# Side-chain preferences of a minibinder against a *Corynebacterium bovis* metal-sulfur cluster assembly factor

The target, a metal-sulfur cluster assembly factor from *Corynebacterium bovis*, has the sequence: MTETSPPRAPQMDPNPLSDVPRPPREPTEEELVLIGRIEECLGEVIDPELGINVVDLGLVYDIWVEDETVAVVNMTLTSPACPLTEMLEEQVDYEITSVLENEITEVRLNWVWSPAWGPHMINEDGREQLRFLGFSV

The starting design, an 89-residue minibinder, has the sequence: HHHHFSTLEEKLKELERLQKALEKRLKWLERLKEFLEEAREEFEENKDSMSKPERAFKLAWIKHLERKIVKVKEEIEDVIEEIEEVLAQ

Folding the sequences together gives this model.
Amino acid sequence: MTETSPPRAPQMDPNPLSDVPRPPREPTEEELVLIGRIEECLGEVIDPELGINVVDLGLVYDIWVEDETVAVVNMTLTSPACPLTEMLEEQVDYEITSVLENEITEVRLNWVWSPAWGPHMINEDGREQLRFLGFSV
Amino acid sequence: HHHHFSTLEEKLKELERLQKALEKRLKWLERLKEFLEEAREEFEENKDSMSKPERAFKLAWIKHLERKIVKVKEEIEDVIEEIEEVLAQ
């Protein structure tokens, strides 16, 4: 029961209780299609630490569209001390804006820490890939 | 049938879009080569101190970068071909 509770001893910013950006409203049908395409683009973004895409790792918490042209992504890390956030940000920006260049003009990536990421968030495709790489899951 | 202004405007807008697409991909190719060089150097410098899973993860990352470089080179060639087609009209 208690082993799943994250400790609330923050080491650095951001404050874990700070406002996590949220979608302003329910998406329209057109936005849902675009969100699905954004998620497909994120399937090409690879975590440099594990070599697996961020969607299969369960690192993508939210996707929505603002102003018809801004892709907003709430994403987290498998390691809070990851020094490679810039590499992830650059991959996210390229994969979305190069594929959806007629629809998306800006990507806003929010690093979020709530809920805390854990291995249970990895989907079956990600687990299979980790097993092939020698990781015990 | 007389599309000179509208067609010319459409052509110029398309060429501008394609030029931006080309520049973005060329810049990304350069970044990918930098990531790959850094990843290979890190691997060679640290491989003897890495665990077996750490080596596998780094090799997967290197392989990913190599695949992305091939993919973006193909995208660049496709954009160049599109530019040439528009210019030939």

The site combines a helical face of the target, including M87, E90, Q91 and Y94, with a patch around I46, P48, L50, L133 and F135. Binder helix 1 lies along the face, while helix 2 mainly covers the patch. All structures and binding outcomes here are computed rather than measured. Each step mutates the incumbent, the best design so far, and is compared with it.

## Helix 1 beside target M87 and E90

The first step, R31I, replaces a helix 1 arginine that forms a salt bridge with target E90. It is predicted neither to help nor to hurt binding, and the incumbent stays. Isoleucine packs against E90, suggesting that the charge pair is dispensable.

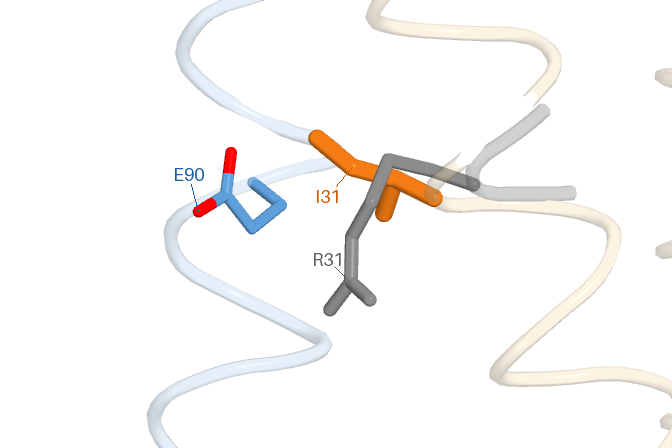
R31I beside target E90, with the old side chain gray, the new one orange and target residues blue. The close-ups each come from a single predicted structure, whose polar contacts are dashed; some don't hold up in repeat predictions, and the text doesn't count them.

F35W changes a helix 1 phenylalanine resting on target M87. This variant is predicted to be a far stronger binder and becomes the incumbent. Tryptophan keeps M87 and also reaches E90 and Q91, so its larger ring likely buries more of the helical face.

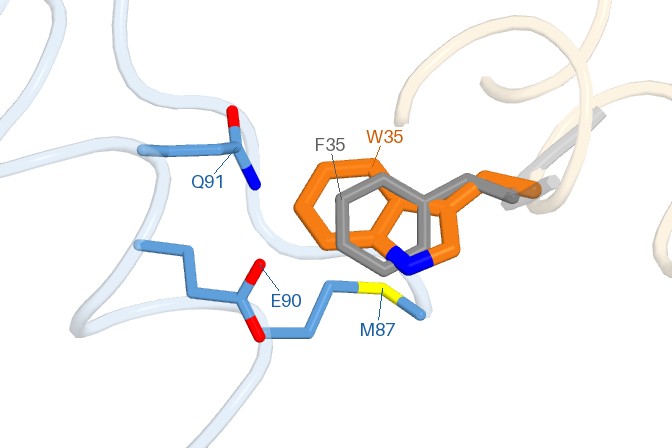
F35W with target M87, E90 and Q91.

## The hydrophobic patch and the helical face

In K24R+F57Y, the helix 1 lysine packs on target Y94, T97 and S98 and hydrogen-bonds to T97, while the helix 2 phenylalanine touches L50, L130, L133 and F135. The predicted effect is that binding weakens. Arginine trades T97 and S98 for a salt bridge with E101, and tyrosine loses L130. Either change could be responsible.

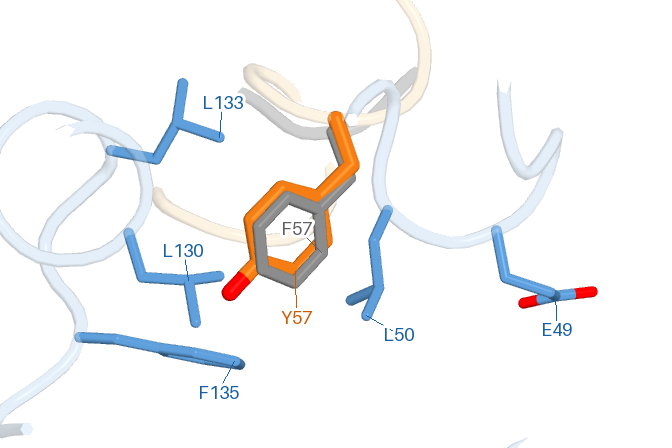
F57Y with target L50, L130, L133 and F135.

H3K+L8P alters helix 1 positions with no steady target contact. We would expect binding on par with the incumbent's, which stands. Neither new residue engages the target, although binder R31 loses a salt bridge with target E86. Proline usually disrupts helices, but may be tolerated this near the terminus.

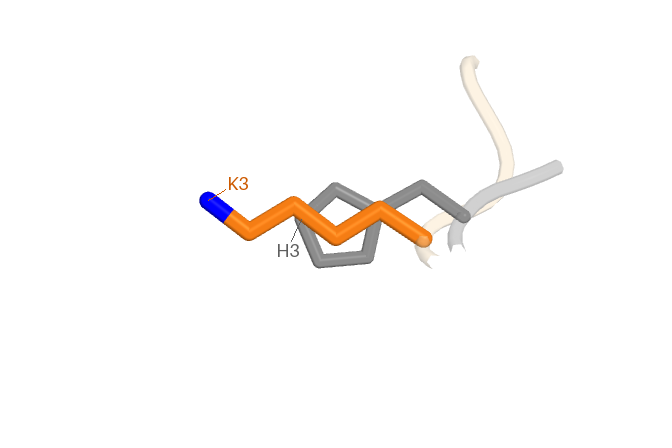
H3K, with no target residue close enough to be drawn.

F57L+W61L replaces aromatic residues on helix 2: F57 in the hydrophobic patch, and W61, which spans target I46, P48, M87 and Q91. The pair is predicted to hurt binding. Binder L57 misses L130, L61 retains only P48, and A56 leaves target L133. Reduced packing is a plausible cause, though neither mutation is isolated.

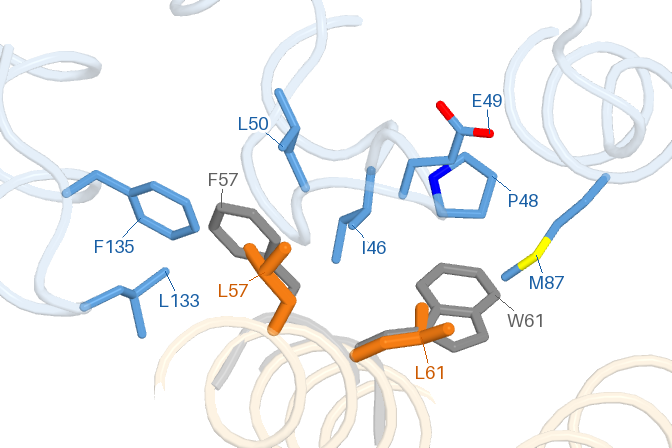
F57L+W61L with target I46, P48, L50, M87, L133 and F135.

W35F+F57R changes the tryptophan on target M87, E90 and Q91, along with the phenylalanine in the patch. The variant is modelled as a far weaker binder than the incumbent. Position 35 again touches only M87, and arginine lies against L50, L133 and F135. Undoing the earlier gain may be explanation enough, but a charge among greasy side chains could add to the cost.

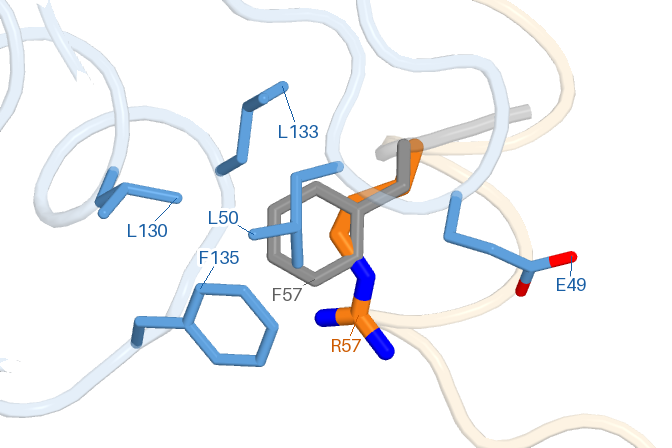
F57R with target L50, L130, L133 and F135.

W28F+L87E combines a change to the helix 1 tryptophan on target E90, Q91 and Y94 with one at binder L87, a helix 2 residue without steady contact. Computed binding becomes neither stronger nor weaker, so the incumbent remains. Phenylalanine gives up E90 but keeps Q91 and Y94, and the glutamate stays clear of the target. A smaller ring seems adequate at position 28.

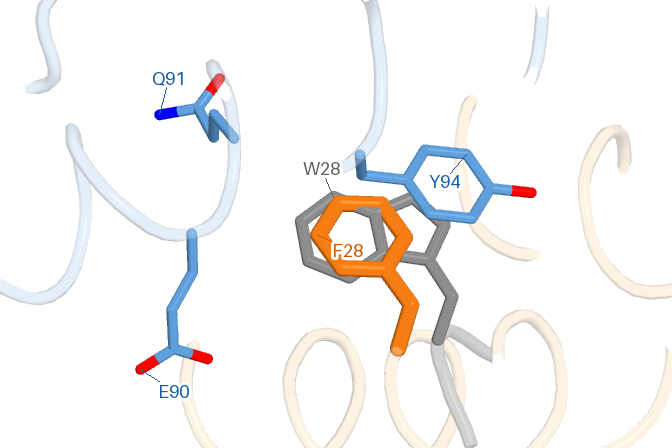
W28F with target E90, Q91 and Y94.

R25E+W28L changes the same tryptophan and a helix 1 arginine that packs on target Y94, hydrogen-bonds to the S98 backbone and pairs with E101. Binding is expected to be far weaker than the incumbent's. The complex cannot be modelled with confidence, so the new contacts are unknown. Repulsion from E101 and loss of the ring beside Y94 are both possible causes.

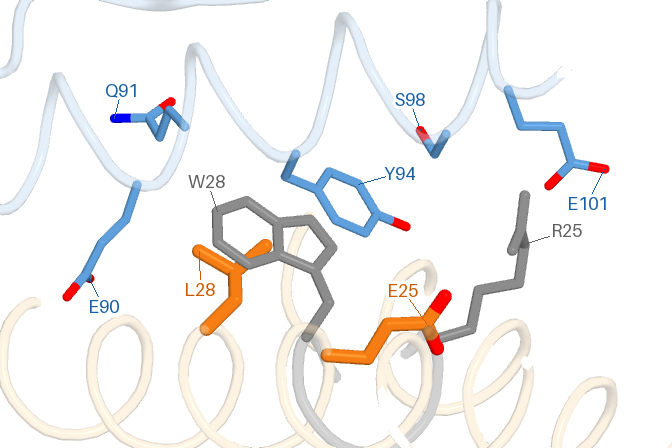
R25E+W28L with target E90, Q91, Y94, S98 and E101.

P53Q+F57S alters a helix 2 proline touching target F135 and the phenylalanine on L50, L130, L133 and F135. The pair is predicted to help binding, and it joins W35 in the incumbent. Glutamine packs on G134 and F135 and hydrogen-bonds to the G134 backbone, while serine packs on L50 and bonds to its backbone. Loops often leave backbone groups free, and satisfying them may outweigh the lost aromatic packing. The credit belongs to the pair.

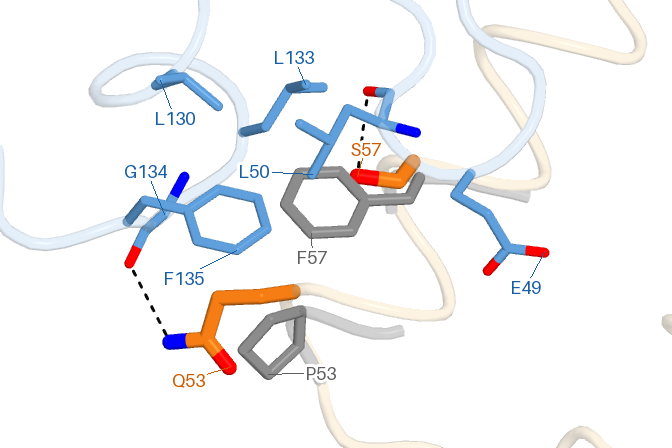
P53Q+F57S with target L50, L130, L133, G134 and F135.

## Charged and polar contacts

R31I returns in this new background, where the arginine forms salt bridges with target E86 and E90. The variant is expected to bind about as well as the incumbent, which is kept. Isoleucine only grazes E90, and binder R25 loses its pairing with target E101. Such salt bridges may contribute little because water competes for the charges.

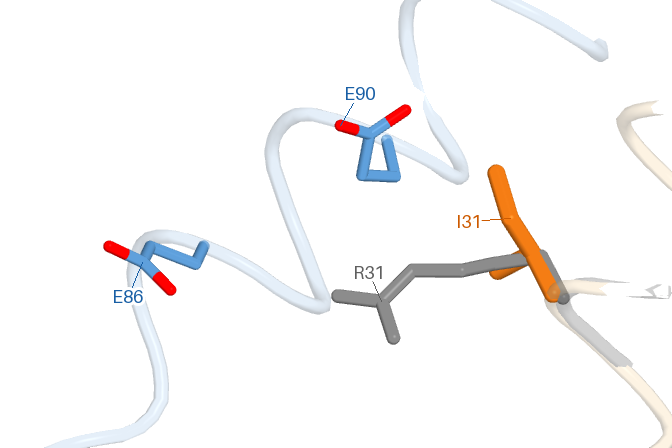
R31I with target E86 and E90.

R31L+K68S removes that arginine together with the helix 2 lysine that pairs with target E44 and E95. The predicted effect on binding is negligible, and neither mutation is kept. Leucine packs on E90, while serine makes no steady contact. Even on this acidic surface, the two positive charges appear expendable.

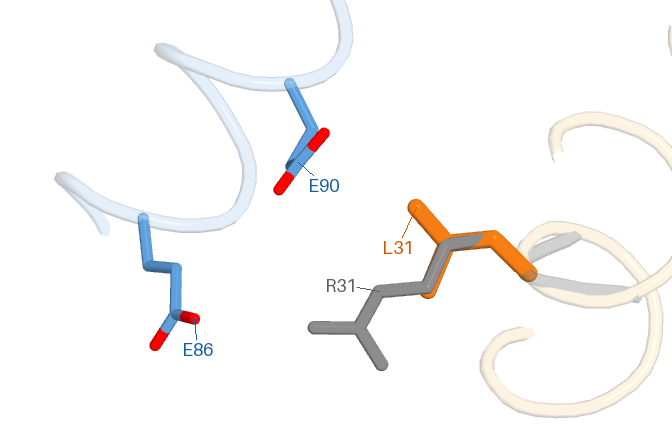
R31L with target E86 and E90.

On helix 2, H64L+R67I replaces a histidine packed on target I46 and an arginine with no steady partner. We would expect binding to match the incumbent's, so nothing is carried forward. Leucine touches I46 and G51, isoleucine finds no partner, and binder W61 loses target Q91. Small gains and losses may cancel.

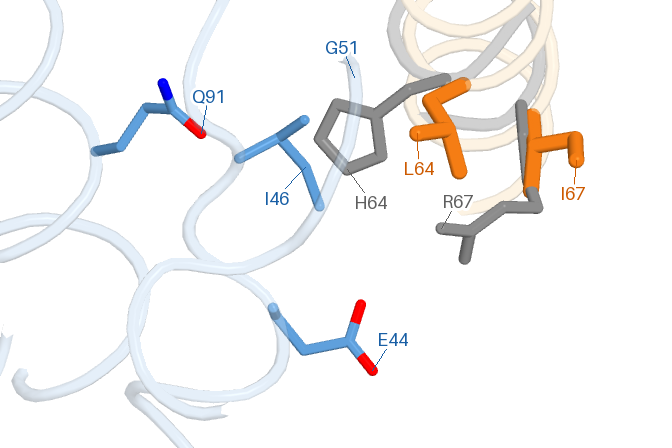
H64L+R67I with target E44, I46, G51 and Q91.

R25M changes only the arginine that packs on target Y94 and pairs with E101. It is predicted to hurt binding. Methionine has no charge to offer E101 and scarcely reaches Y94, which also loses its hydrogen bond with binder E75. Since the E101 pairing has lapsed in other steps without evident cost, the looser hold on Y94 is the likelier cause.

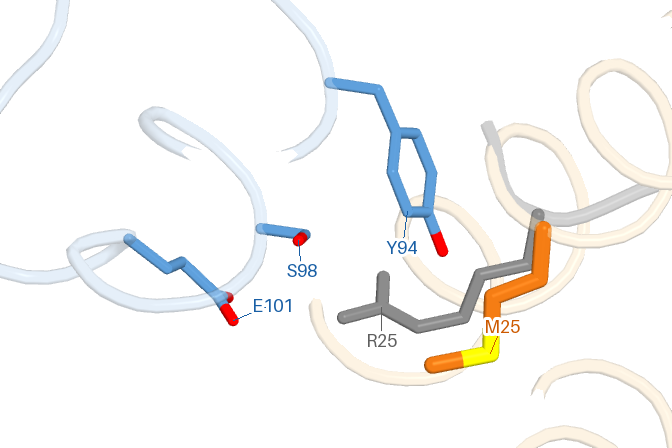
R25M with target Y94, S98 and E101.

## Aromatic contacts and the loop backbone

W35L+Q53L replaces the tryptophan on target M87, E90 and Q91 and the glutamine bonded to the G134 backbone. This variant is modelled as a far weaker binder. L35 reaches only M87, while L53 still packs on G134 and F135 but cannot form the hydrogen bond. The result fits a need for a large ring at position 35, though the share of each mutation is unknown.

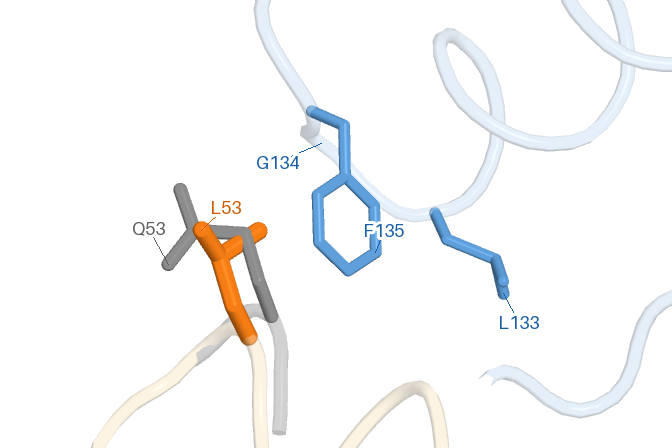
Q53L with target L133, G134 and F135.

R25H+W28F changes the arginine on target Y94 and E101 and the tryptophan on E90, Q91 and Y94. Computed binding stays about the same, and the incumbent holds. Histidine drops E101 but packs on Y94 and hydrogen-bonds to it, and phenylalanine again retains Q91 and Y94. This supports the inference that position 25 depends more on engaging Y94 than on carrying a positive charge.

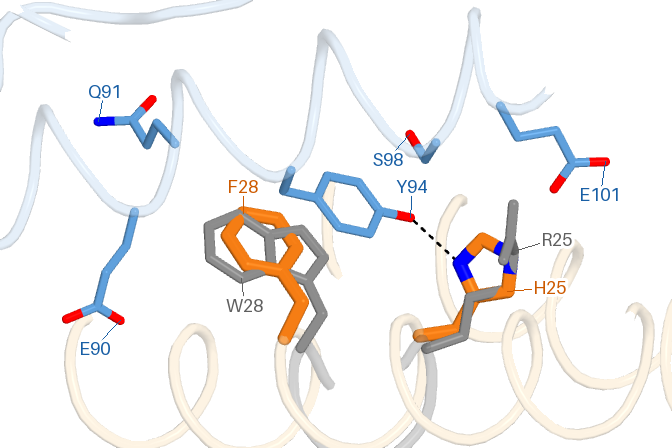
R25H+W28F with target E90, Q91, Y94, S98 and E101.

A56G removes a helix 2 methyl group that rests on target L133. We would expect binding comparable to the incumbent's, which is retained. Glycine has only marginal contact with L133, while binder A60 now packs on target G51. The methyl group appears to add little.

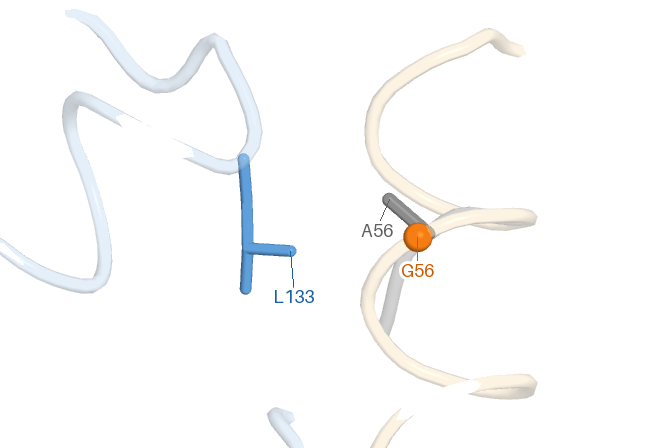
A56G beside target L133.

W61V replaces the tryptophan spanning target I46, P48, M87 and Q91. It is predicted neither to help nor to hurt binding, and is not adopted. Valine keeps only P48, and binder S57 loses its hydrogen bond to target L50. However, binder H64 and K68 gain bonds to the target backbone at G51 and E44, respectively, which may compensate. The predicted loss with F57L+W61L therefore cannot simply be assigned to position 61.

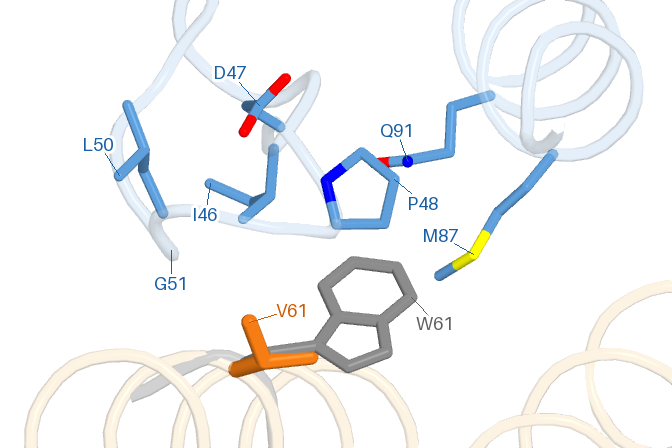
W61V with target I46, P48, G51, M87 and Q91.

## The interface as a whole

The best design carries F35W+P53Q+F57S. Its interface is modelled with confidence, and it is predicted to bind far better than the starting design.

Its sequence is: HHHHFSTLEEKLKELERLQKALEKRLKWLERLKEWLEEAREEFEENKDSMSKQERASKLAWIKHLERKIVKVKEEIEDVIEEIEEVLAQ

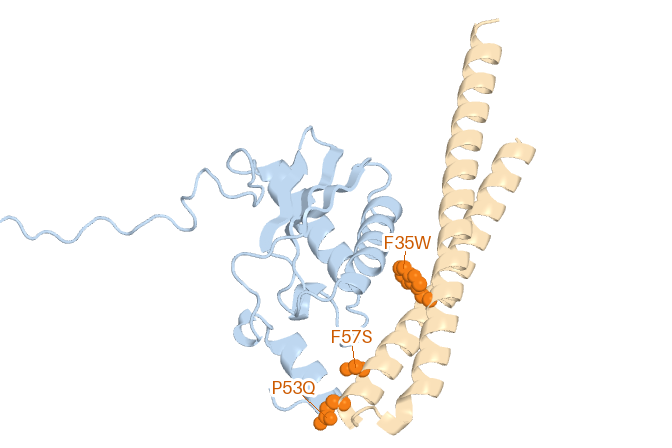
The final complex, with the target pale blue, the binder pale orange and the side chains that differ from the start as orange spheres.

The predictions most clearly favor tryptophan at binder position 35, covering target M87, E90 and Q91. On helix 2, they favor glutamine at 53 together with serine at 57, polar side chains that reach the target backbone at G134 and L50. Around target Y94, they favor an aromatic ring at binder position 28 and a side chain at 25 that stays engaged with the tyrosine, either arginine or, as tried alongside F28, histidine. Binder positions 31, 56, 61, 64 and 68 appear tolerant of the substitutions tried.

The predictions argue against a smaller residue at 35, methionine at 25, and glutamate at 25 combined with leucine at 28. Tyrosine, leucine and arginine at 57 appear only in variants predicted to bind more weakly, though always with another mutation. Overall, the modelled interface seems to benefit more from broad packing on the helical face and hydrogen bonds to the loops than from any single salt bridge.